The target is 7,8-dihydroneopterin aldolase from Marinomonas.

Target sequence: MKDIVFIEELKVLAVIGVYEWEKSIQQELLLDLEMEHDNRVPAQTDDLSKTLDYEAISNFITTFCTERQFELIETLAERLSEEVIQIFSVSALTLTVRKPGAVSAARSVGVKLYRTA

Starting binder sequence: MKLRRLFARSLDRVYLAGAEDEDGTPWLFVAQPDVDDPGGEIFRAYAFRLPSLEDARQLADFALRMGRFVTDPDTNPNFEEVSLEEFEAVLALQ

Predicted complex (target, then binder):
Amino acid sequence: MKDIVFIEELKVLAVIGVYEWEKSIQQELLLDLEMEHDNRVPAQTDDLSKTLDYEAISNFITTFCTERQFELIETLAERLSEEVIQIFSVSALTLTVRKPGAVSAARSVGVKLYRTA
Amino acid sequence: MKLRRLFARSLDRVYLAGAEDEDGTPWLFVAQPDVDDPGGEIFRAYAFRLPSLEDARQLADFALRMGRFVTDPDTNPNFEEVSLEEFEAVLALQ
Repeated sequence: MKDIVFIEELKVLAVIGVYEWEKSIQQELLLDLEMEHDNRVPAQTDDLSKTLDYEAISNFITTFCTERQFELIETLAERLSEEVIQIFSVSALTLTVRKPGAVSAARSVGVKLYRTA
Repeated sequence: MKLRRLFARSLDRVYLAGAEDEDGTPWLFVAQPDVDDPGGEIFRAYAFRLPSLEDARQLADFALRMGRFVTDPDTNPNFEEVSLEEFEAVLALQ
């Protein structure tokens, strides 16, 4: 079993949703990422270049979401996971995307996916 | 532009007015604090042209539930910034 590098509750803005009124605004999404990585190598040498760069990943995700429009959070999640895995050479990713306020009676609704390189 | 106000709502520091123009096109007008200074005294106002009154009501409900709008005019062509004077004129309609 590999160690996990994670990002918890990353807040991003996106144009997201199927309704016309949603296309007029940006909505806040909450993202969790869990990425498999061997943390023992960077910990042994204290070498940043051997670890997942969670700051760079977070910046990429923020830009990805603000520069694109989607109707379905499932589509956003699929496309984002593909990009993160490919660009940052992540071996396995669990991505959760939550859309607060989408159902008034619920705190949030969302999707959770698992993808491998 | 001649408008007929259909509803006006507010909660906390977000103010909304739904209106219809002469062609029957629905609009939602919003005034709220500057998103960069939400506790401040400076308010900004916006007008959203929408395809239906139901869309305008849903956007109004969402804005009140979430407590503010965040939008980018470069990526969202259906809205424009308006003056507070224009917004207040919409509120004054019967």

All structures and binding effects here are model predictions, and experiments might show something different.

## Round 1: D55N

What's the predicted effect of the binder mutation D55N on binding? Negative. The parent sequence, meaning the best design so far, remains the starting binder.

Its D55 sits in helix 1 and rests against target W21. Asparagine is similar in size but uncharged, so the negative charge may matter, though the variant yields no reliable pose in which to check.

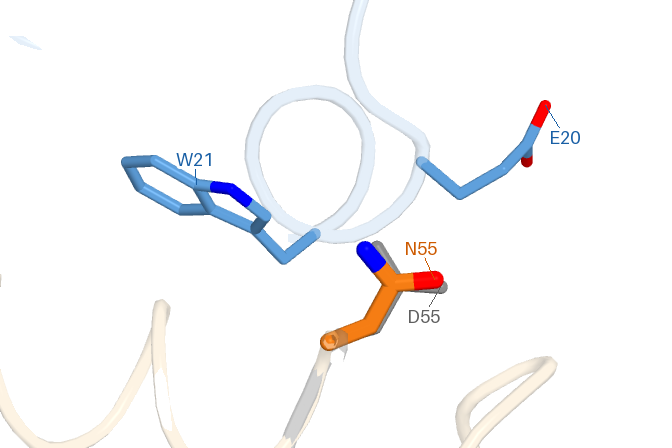
D55N is laid onto the parent's pose, with the old side chain in gray, the new one in orange and target E20 and W21 in blue. Each close-up shows one of several predicted models, with close polar atoms joined by dashes; only those that persist from model to model count as bonds in the text.

## Round 2: R65T

What's the computed binding outcome of R65T? A reduction.

From helix 1, binder R65 hydrogen-bonds to the backbone of target G101 and lies against target S104. The variant cannot be placed with confidence, but threonine is probably too short to reach this target loop.

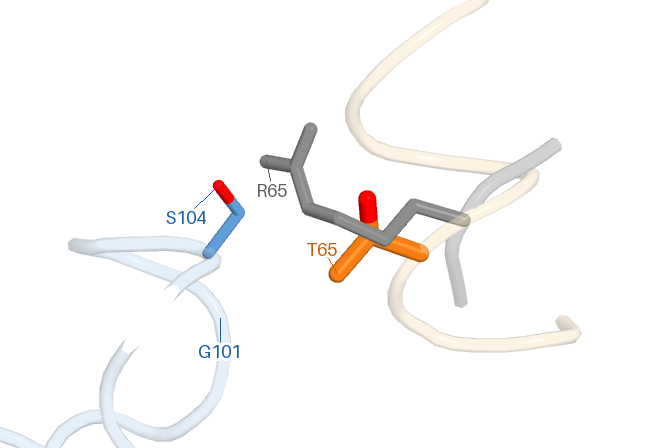
R65T is shown with target G101 and S104.

## Round 3: D55F

Following D55F, how does the binder compare with the parent sequence? It is predicted to bind far worse.

A bulky ring replaces the small acid beside target W21, and no dependable pose emerges. Like asparagine, phenylalanine gives up the charge; it also cannot hydrogen-bond through its side chain, which may explain the heavier penalty.

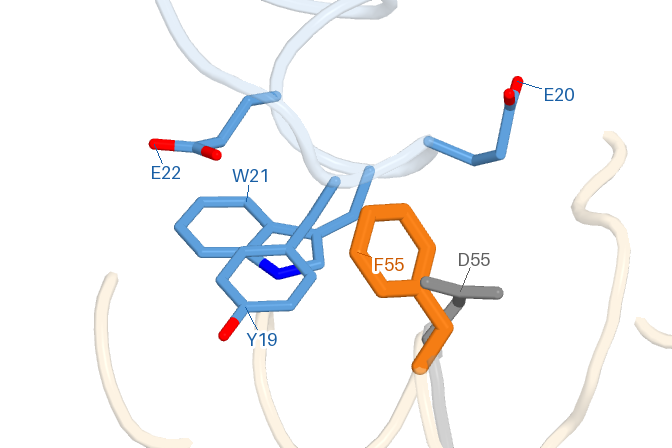
D55F is laid onto the parent's pose beside target Y19, E20, W21 and E22.

## Round 4: D55E

Does predicted binding survive D55E intact? Yes, and it improves, so this variant becomes the parent sequence.

Where aspartate touches only target W21, glutamate lies against target Y19, E20 and W21 and hydrogen-bonds to the backbone of E20 and W21. Binder V70 also settles against target Q26. Target E20 and W21 begin a helix, where exposed backbone NH groups welcome a negative partner. One extra methylene seems to bring the carboxylate within reach.

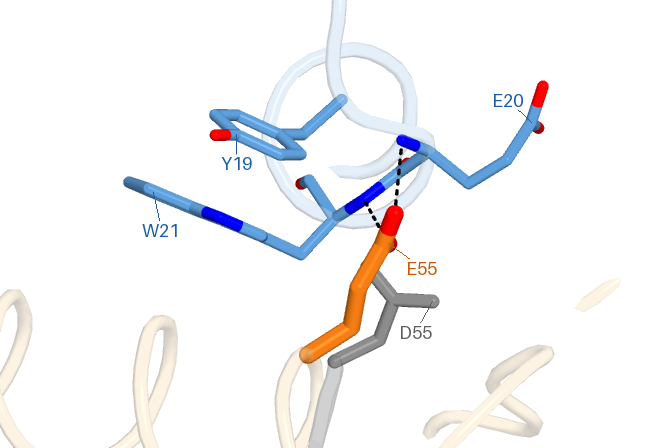
D55E is shown with target Y19, E20 and W21.

## Round 5: F48T

Would you expect the F48T variant to bind less or more avidly than the parent sequence? Less avidly, according to the prediction.

Binder F48, on strand 4, lays its ring against target S24 and I25. The variant's placement is uncertain, but a small, polar threonine would probably cover the nonpolar I25 poorly.

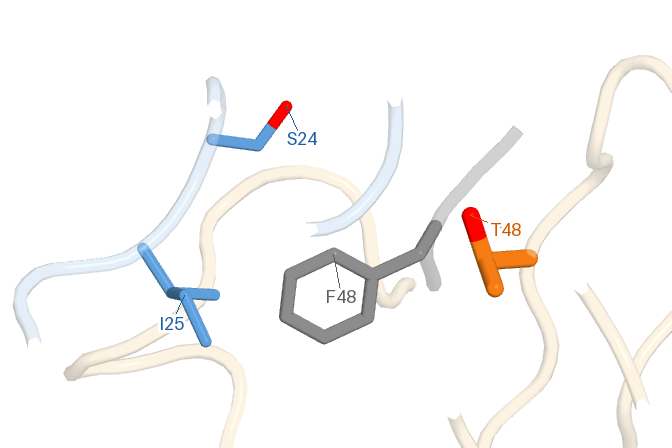
F48T appears beside target S24 and I25.

## Round 6: L59Y

What's the modelled effect of L59Y on binding? Negative.

Binder L59, in helix 1, nestles against target W21 and I25. Tyrosine brings a larger, rigid ring and a hydroxyl to this greasy spot. Crowding is a plausible cause, although there is no trustworthy pose to confirm it.

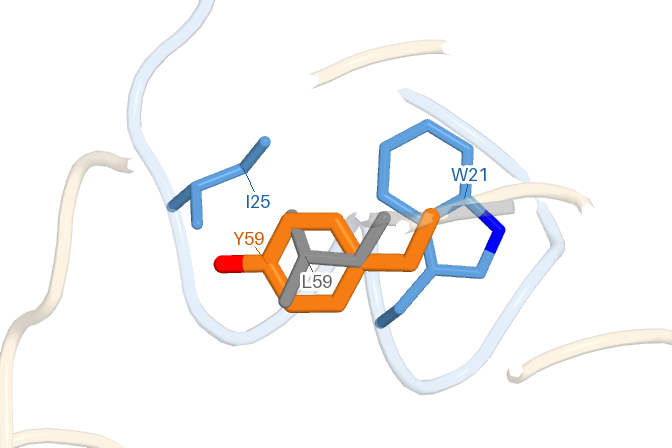
L59Y appears beside target W21 and I25.

## Round 7: L59K

What binding outcome is predicted for L59K? A large reduction.

Again the complex is uncertain. Lysine would put a charge where leucine meets the nonpolar surfaces of target W21 and I25, and burying an unpaired charge is costly. Together with L59Y, this suggests the position needs a moderately sized hydrophobic residue.

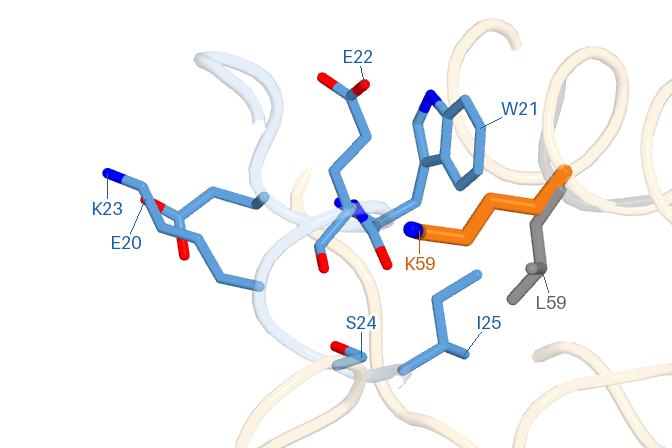
L59K is laid onto the parent's pose, with target residues E20 through I25.

## Round 8: F48A

After F48A, how does binding compare with that of the parent sequence? It is computed to be far worse.

Only a methyl group remains in place of the side chain that covers target S24 and I25, and no convincing pose is found. The order of phenylalanine, then threonine, then alanine suggests that this position depends on filling space.

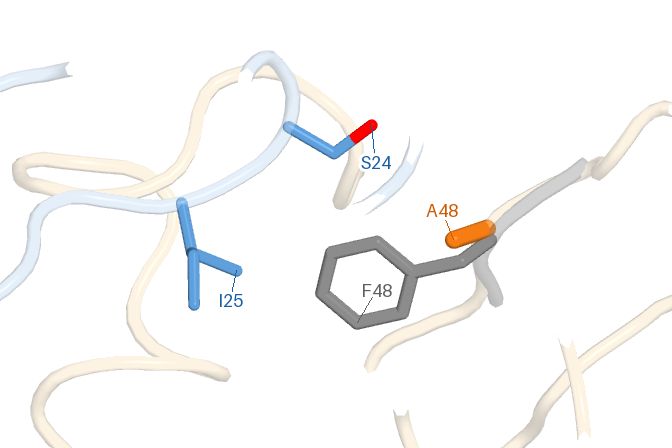
F48A is laid onto the parent's pose beside target S24 and I25.

## Round 9: F79V

Does modelled binding come through F79V intact? Yes, and it improves greatly. The mutation joins D55E in the parent sequence.

Binder F79, on strand 5, has no consistent contact with the target, whereas V79 rests against target S24. Binder N76 meanwhile loses its hydrogen bond to the backbone of that serine. Valine suits strands, and its compact shape may allow a closer fit, though this modest exchange of contacts hardly explains so large a gain.

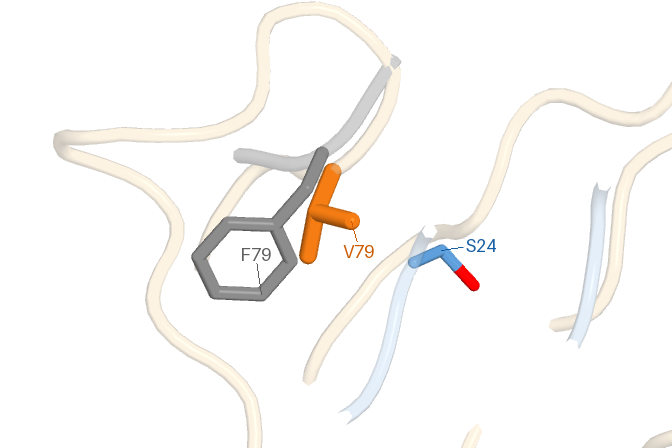
F79V is shown with target S24.

## Round 10: D72N

Can you tell whether the D72N variant binds less or more avidly than the parent sequence? Less avidly, in the model.

Neither residue at this binder loop position keeps steady contact with the target, yet binder M66 loses its contact with target P100. The aspartate may help shape the loop, but the contacts leave the cause open.

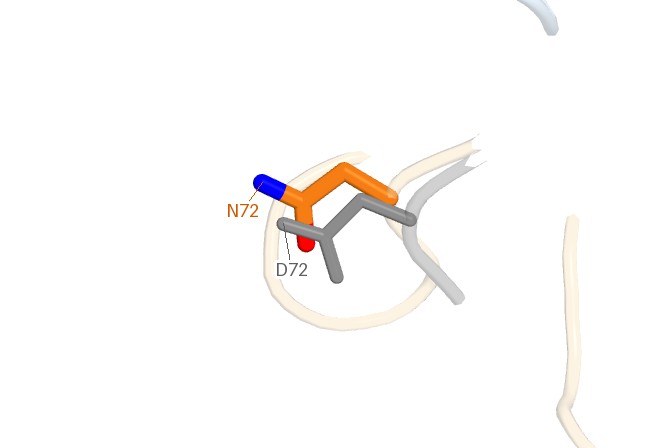
D72N is shown with no target residue near enough to be drawn.

## Round 11: L50F

What's the predicted effect of L50F on binding, in brief? Strongly negative.

Leucine and phenylalanine both touch target W21 from this binder loop, but in the variant binder E55 no longer lies against that tryptophan. The larger ring may keep its own contact at a neighbour's expense.

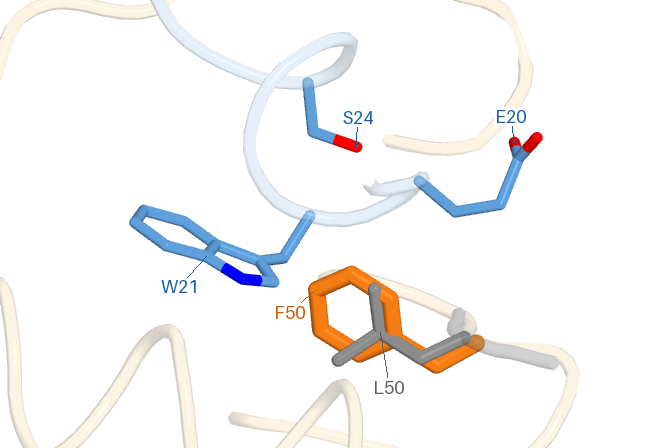
L50F appears with target E20, W21 and S24.

## Round 12: R65V

What's the modelled binding outcome of R65V? A steep reduction.

Valine's side chain cannot replace arginine's hydrogen bond to the backbone of target G101, and probably falls short of target S104. With no reliable pose this remains an inference, but it agrees with R65T, another short, branched replacement.

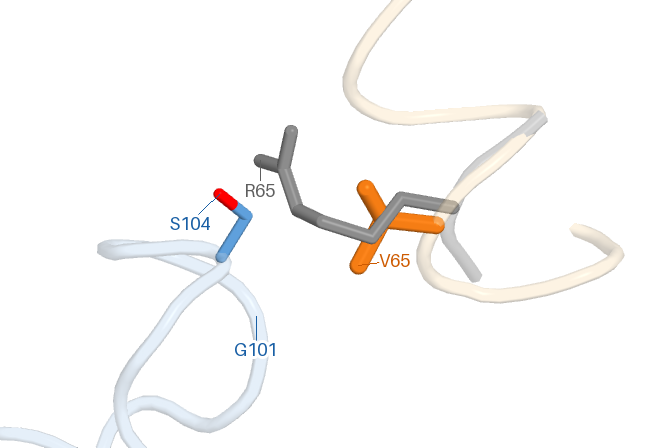
R65V appears with target G101 and S104.

## Round 13: E55T

Following E55T, how does the binder measure up to the parent sequence? Its predicted binding is far worse.

Threonine still touches target W21 but gives up glutamate's backbone hydrogen bonds and its contacts with target Y19 and E20. Binder F48, L50 and P51 also part from target S24, W21 and E20, respectively.

Elsewhere, binder R68 gains a salt bridge to target E28, while binder T75 and the backbone of binder D72 hydrogen-bond to target Q26. These additions apparently cannot make up for the lost hold on the target helix.

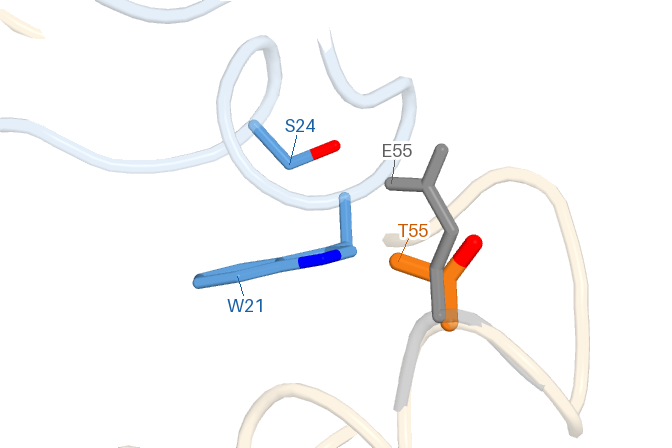
E55T is shown with target W21 and S24, the parent binder laid onto the new pose.

## Round 14: M66F

Does computed binding survive M66F intact? No, it weakens sharply.

Binder M66, in helix 1, leans on target P100; phenylalanine instead only grazes target Q26 and E28, and the binder shifts. Binder L59 now meets target S24, and binder R68 meets target L13 and pairs backbones with target Q26. However, binder F48 leaves target I25, binder E55 leaves target Y19, and binder Q58 loses its hydrogen bond to target W21. The rigid ring probably cannot fit where flexible methionine does.

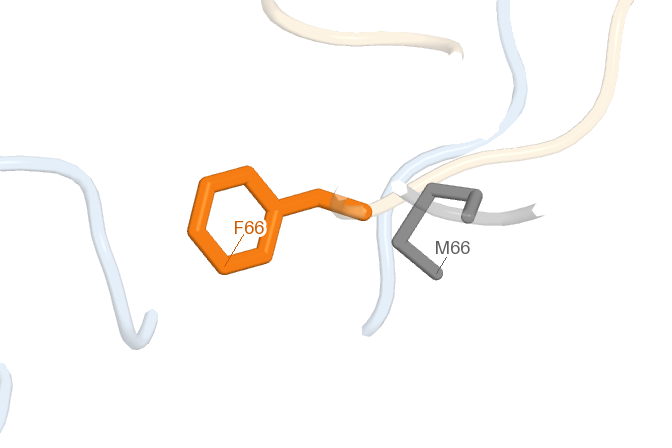
M66F is shown with the parent binder laid onto the new pose and no target residue close enough to draw.

## Round 15: P51N

Would you say the P51N variant binds less or more avidly than the parent sequence? Far less avidly, by prediction.

Binder P51 sits in a loop against target E20, which asparagine only brushes. Binder E55 also loses contact with target Y19 and E20, including its hydrogen bond to the E20 backbone. Proline restricts backbone motion and may hold the loop so that E55 lines up.

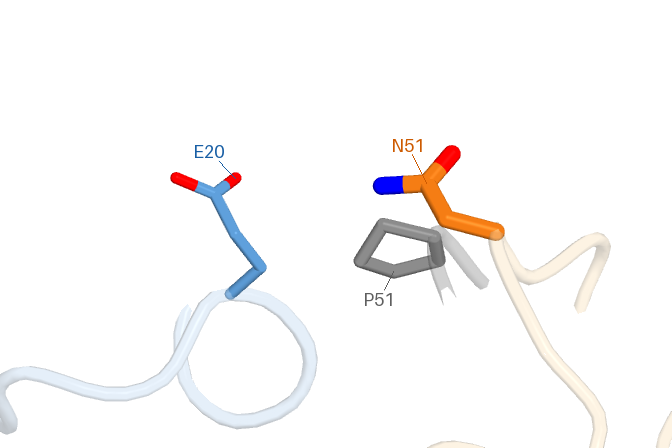
P51N is shown with target E20.

## Round 16: M66L

Briefly, what's the computed effect of M66L on binding? Strongly negative.

Methionine's contact with target P100 gives way to a glancing touch on target P100 and G101, while binder N76 gains a hydrogen bond to target S24. Leucine and phenylalanine are both hydrophobic, so methionine's slender, unbranched shape may be what counts.

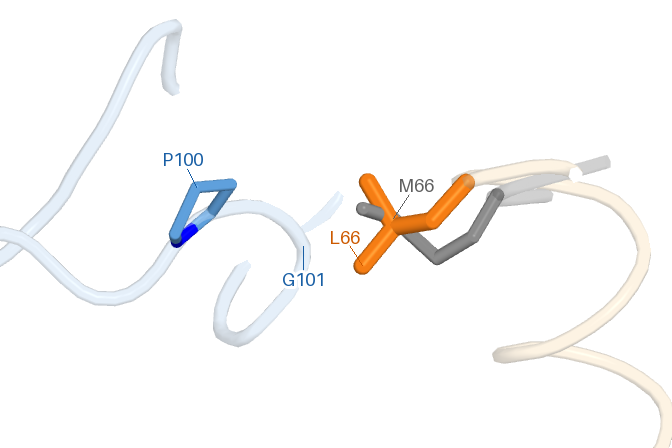
M66L is shown with target P100 and G101.

## Round 17: P51H

What's the expected binding outcome of P51H? A large reduction.

Histidine keeps proline's contact with target E20. Even so, binder L50 parts from target W21, and binder E55 loses both its contact with target Y19 and its hydrogen bond to the backbone of target E20. As with P51N, the likely loss is proline's positioning of its neighbours.

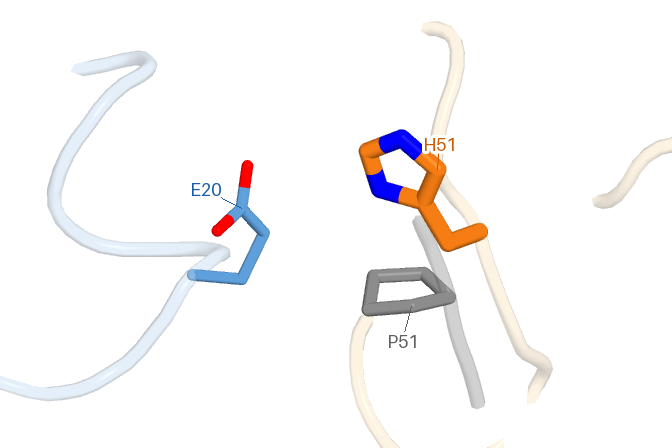
P51H appears beside target E20.

## Round 18: F69V

Following F69V, how does the binder compare with the parent sequence? It is predicted to bind better, and the mutation is kept.

Binder F69 rests on target I25 from a loop, whereas valine scarcely reaches it. Less contact does not itself explain a gain; perhaps the smaller side chain lets the loop settle more comfortably.

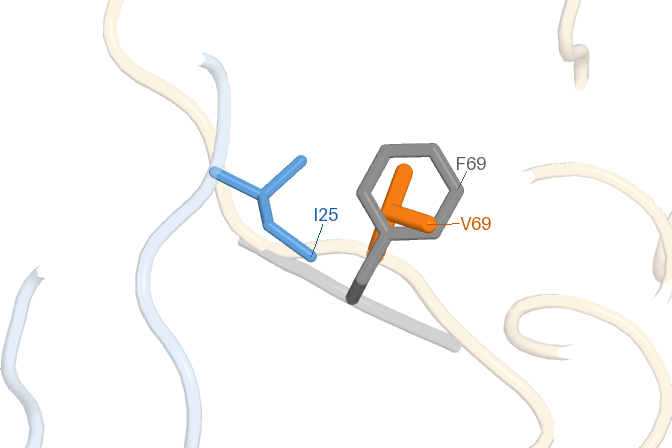
F69V appears beside target I25.

## What the predictions favor

The best design overall carries D55E/F69V/F79V and is predicted to bind far better than the starting binder, with a confidently modelled interface.

Final binder sequence: MKLRRLFARSLDRVYLAGAEDEDGTPWLFVAQPDVDDPGGEIFRAYAFRLPSLEEARQLADFALRMGRVVTDPDTNPNVEEVSLEEFEAVLALQ

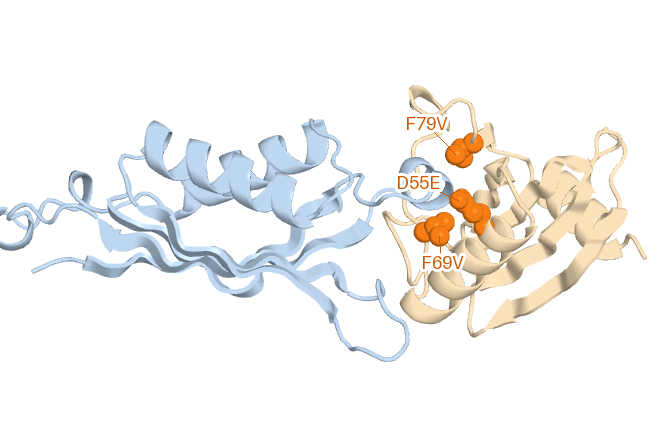
The whole final complex has the target in pale blue and the binder in pale orange, with the side chains changed by D55E/F69V/F79V as orange spheres.

The predictions favor a binder that surrounds target W21 and I25 with well-fitted hydrophobic side chains. Binder L50, L59 and F62 meet W21, to which binder Q58 adds a hydrogen bond, while binder F48, L59 and F62 cover I25. At the start of the target helix, the preference is for an acid long enough to reach the backbone, binder E55, apparently held in place by binder P51.

Around this core, the long binder R65 reaches the backbone of target G101, and binder V70 pairs backbones with target Q26. Binder T71 and N76 hydrogen-bond to the backbone of target S24 and K23, respectively. Compact valines are preferred to phenylalanines at binder positions 69 and 79. Binder M66 and D72 are worth retaining, since their replacements fare worse, although neither is a steady contact in the final complex.

On the binder, the predictions argue against shrinking F48 or R65, putting rings at 50 or 66, placing a charge or a bulky ring at 59, replacing P51, and removing the acid at 55.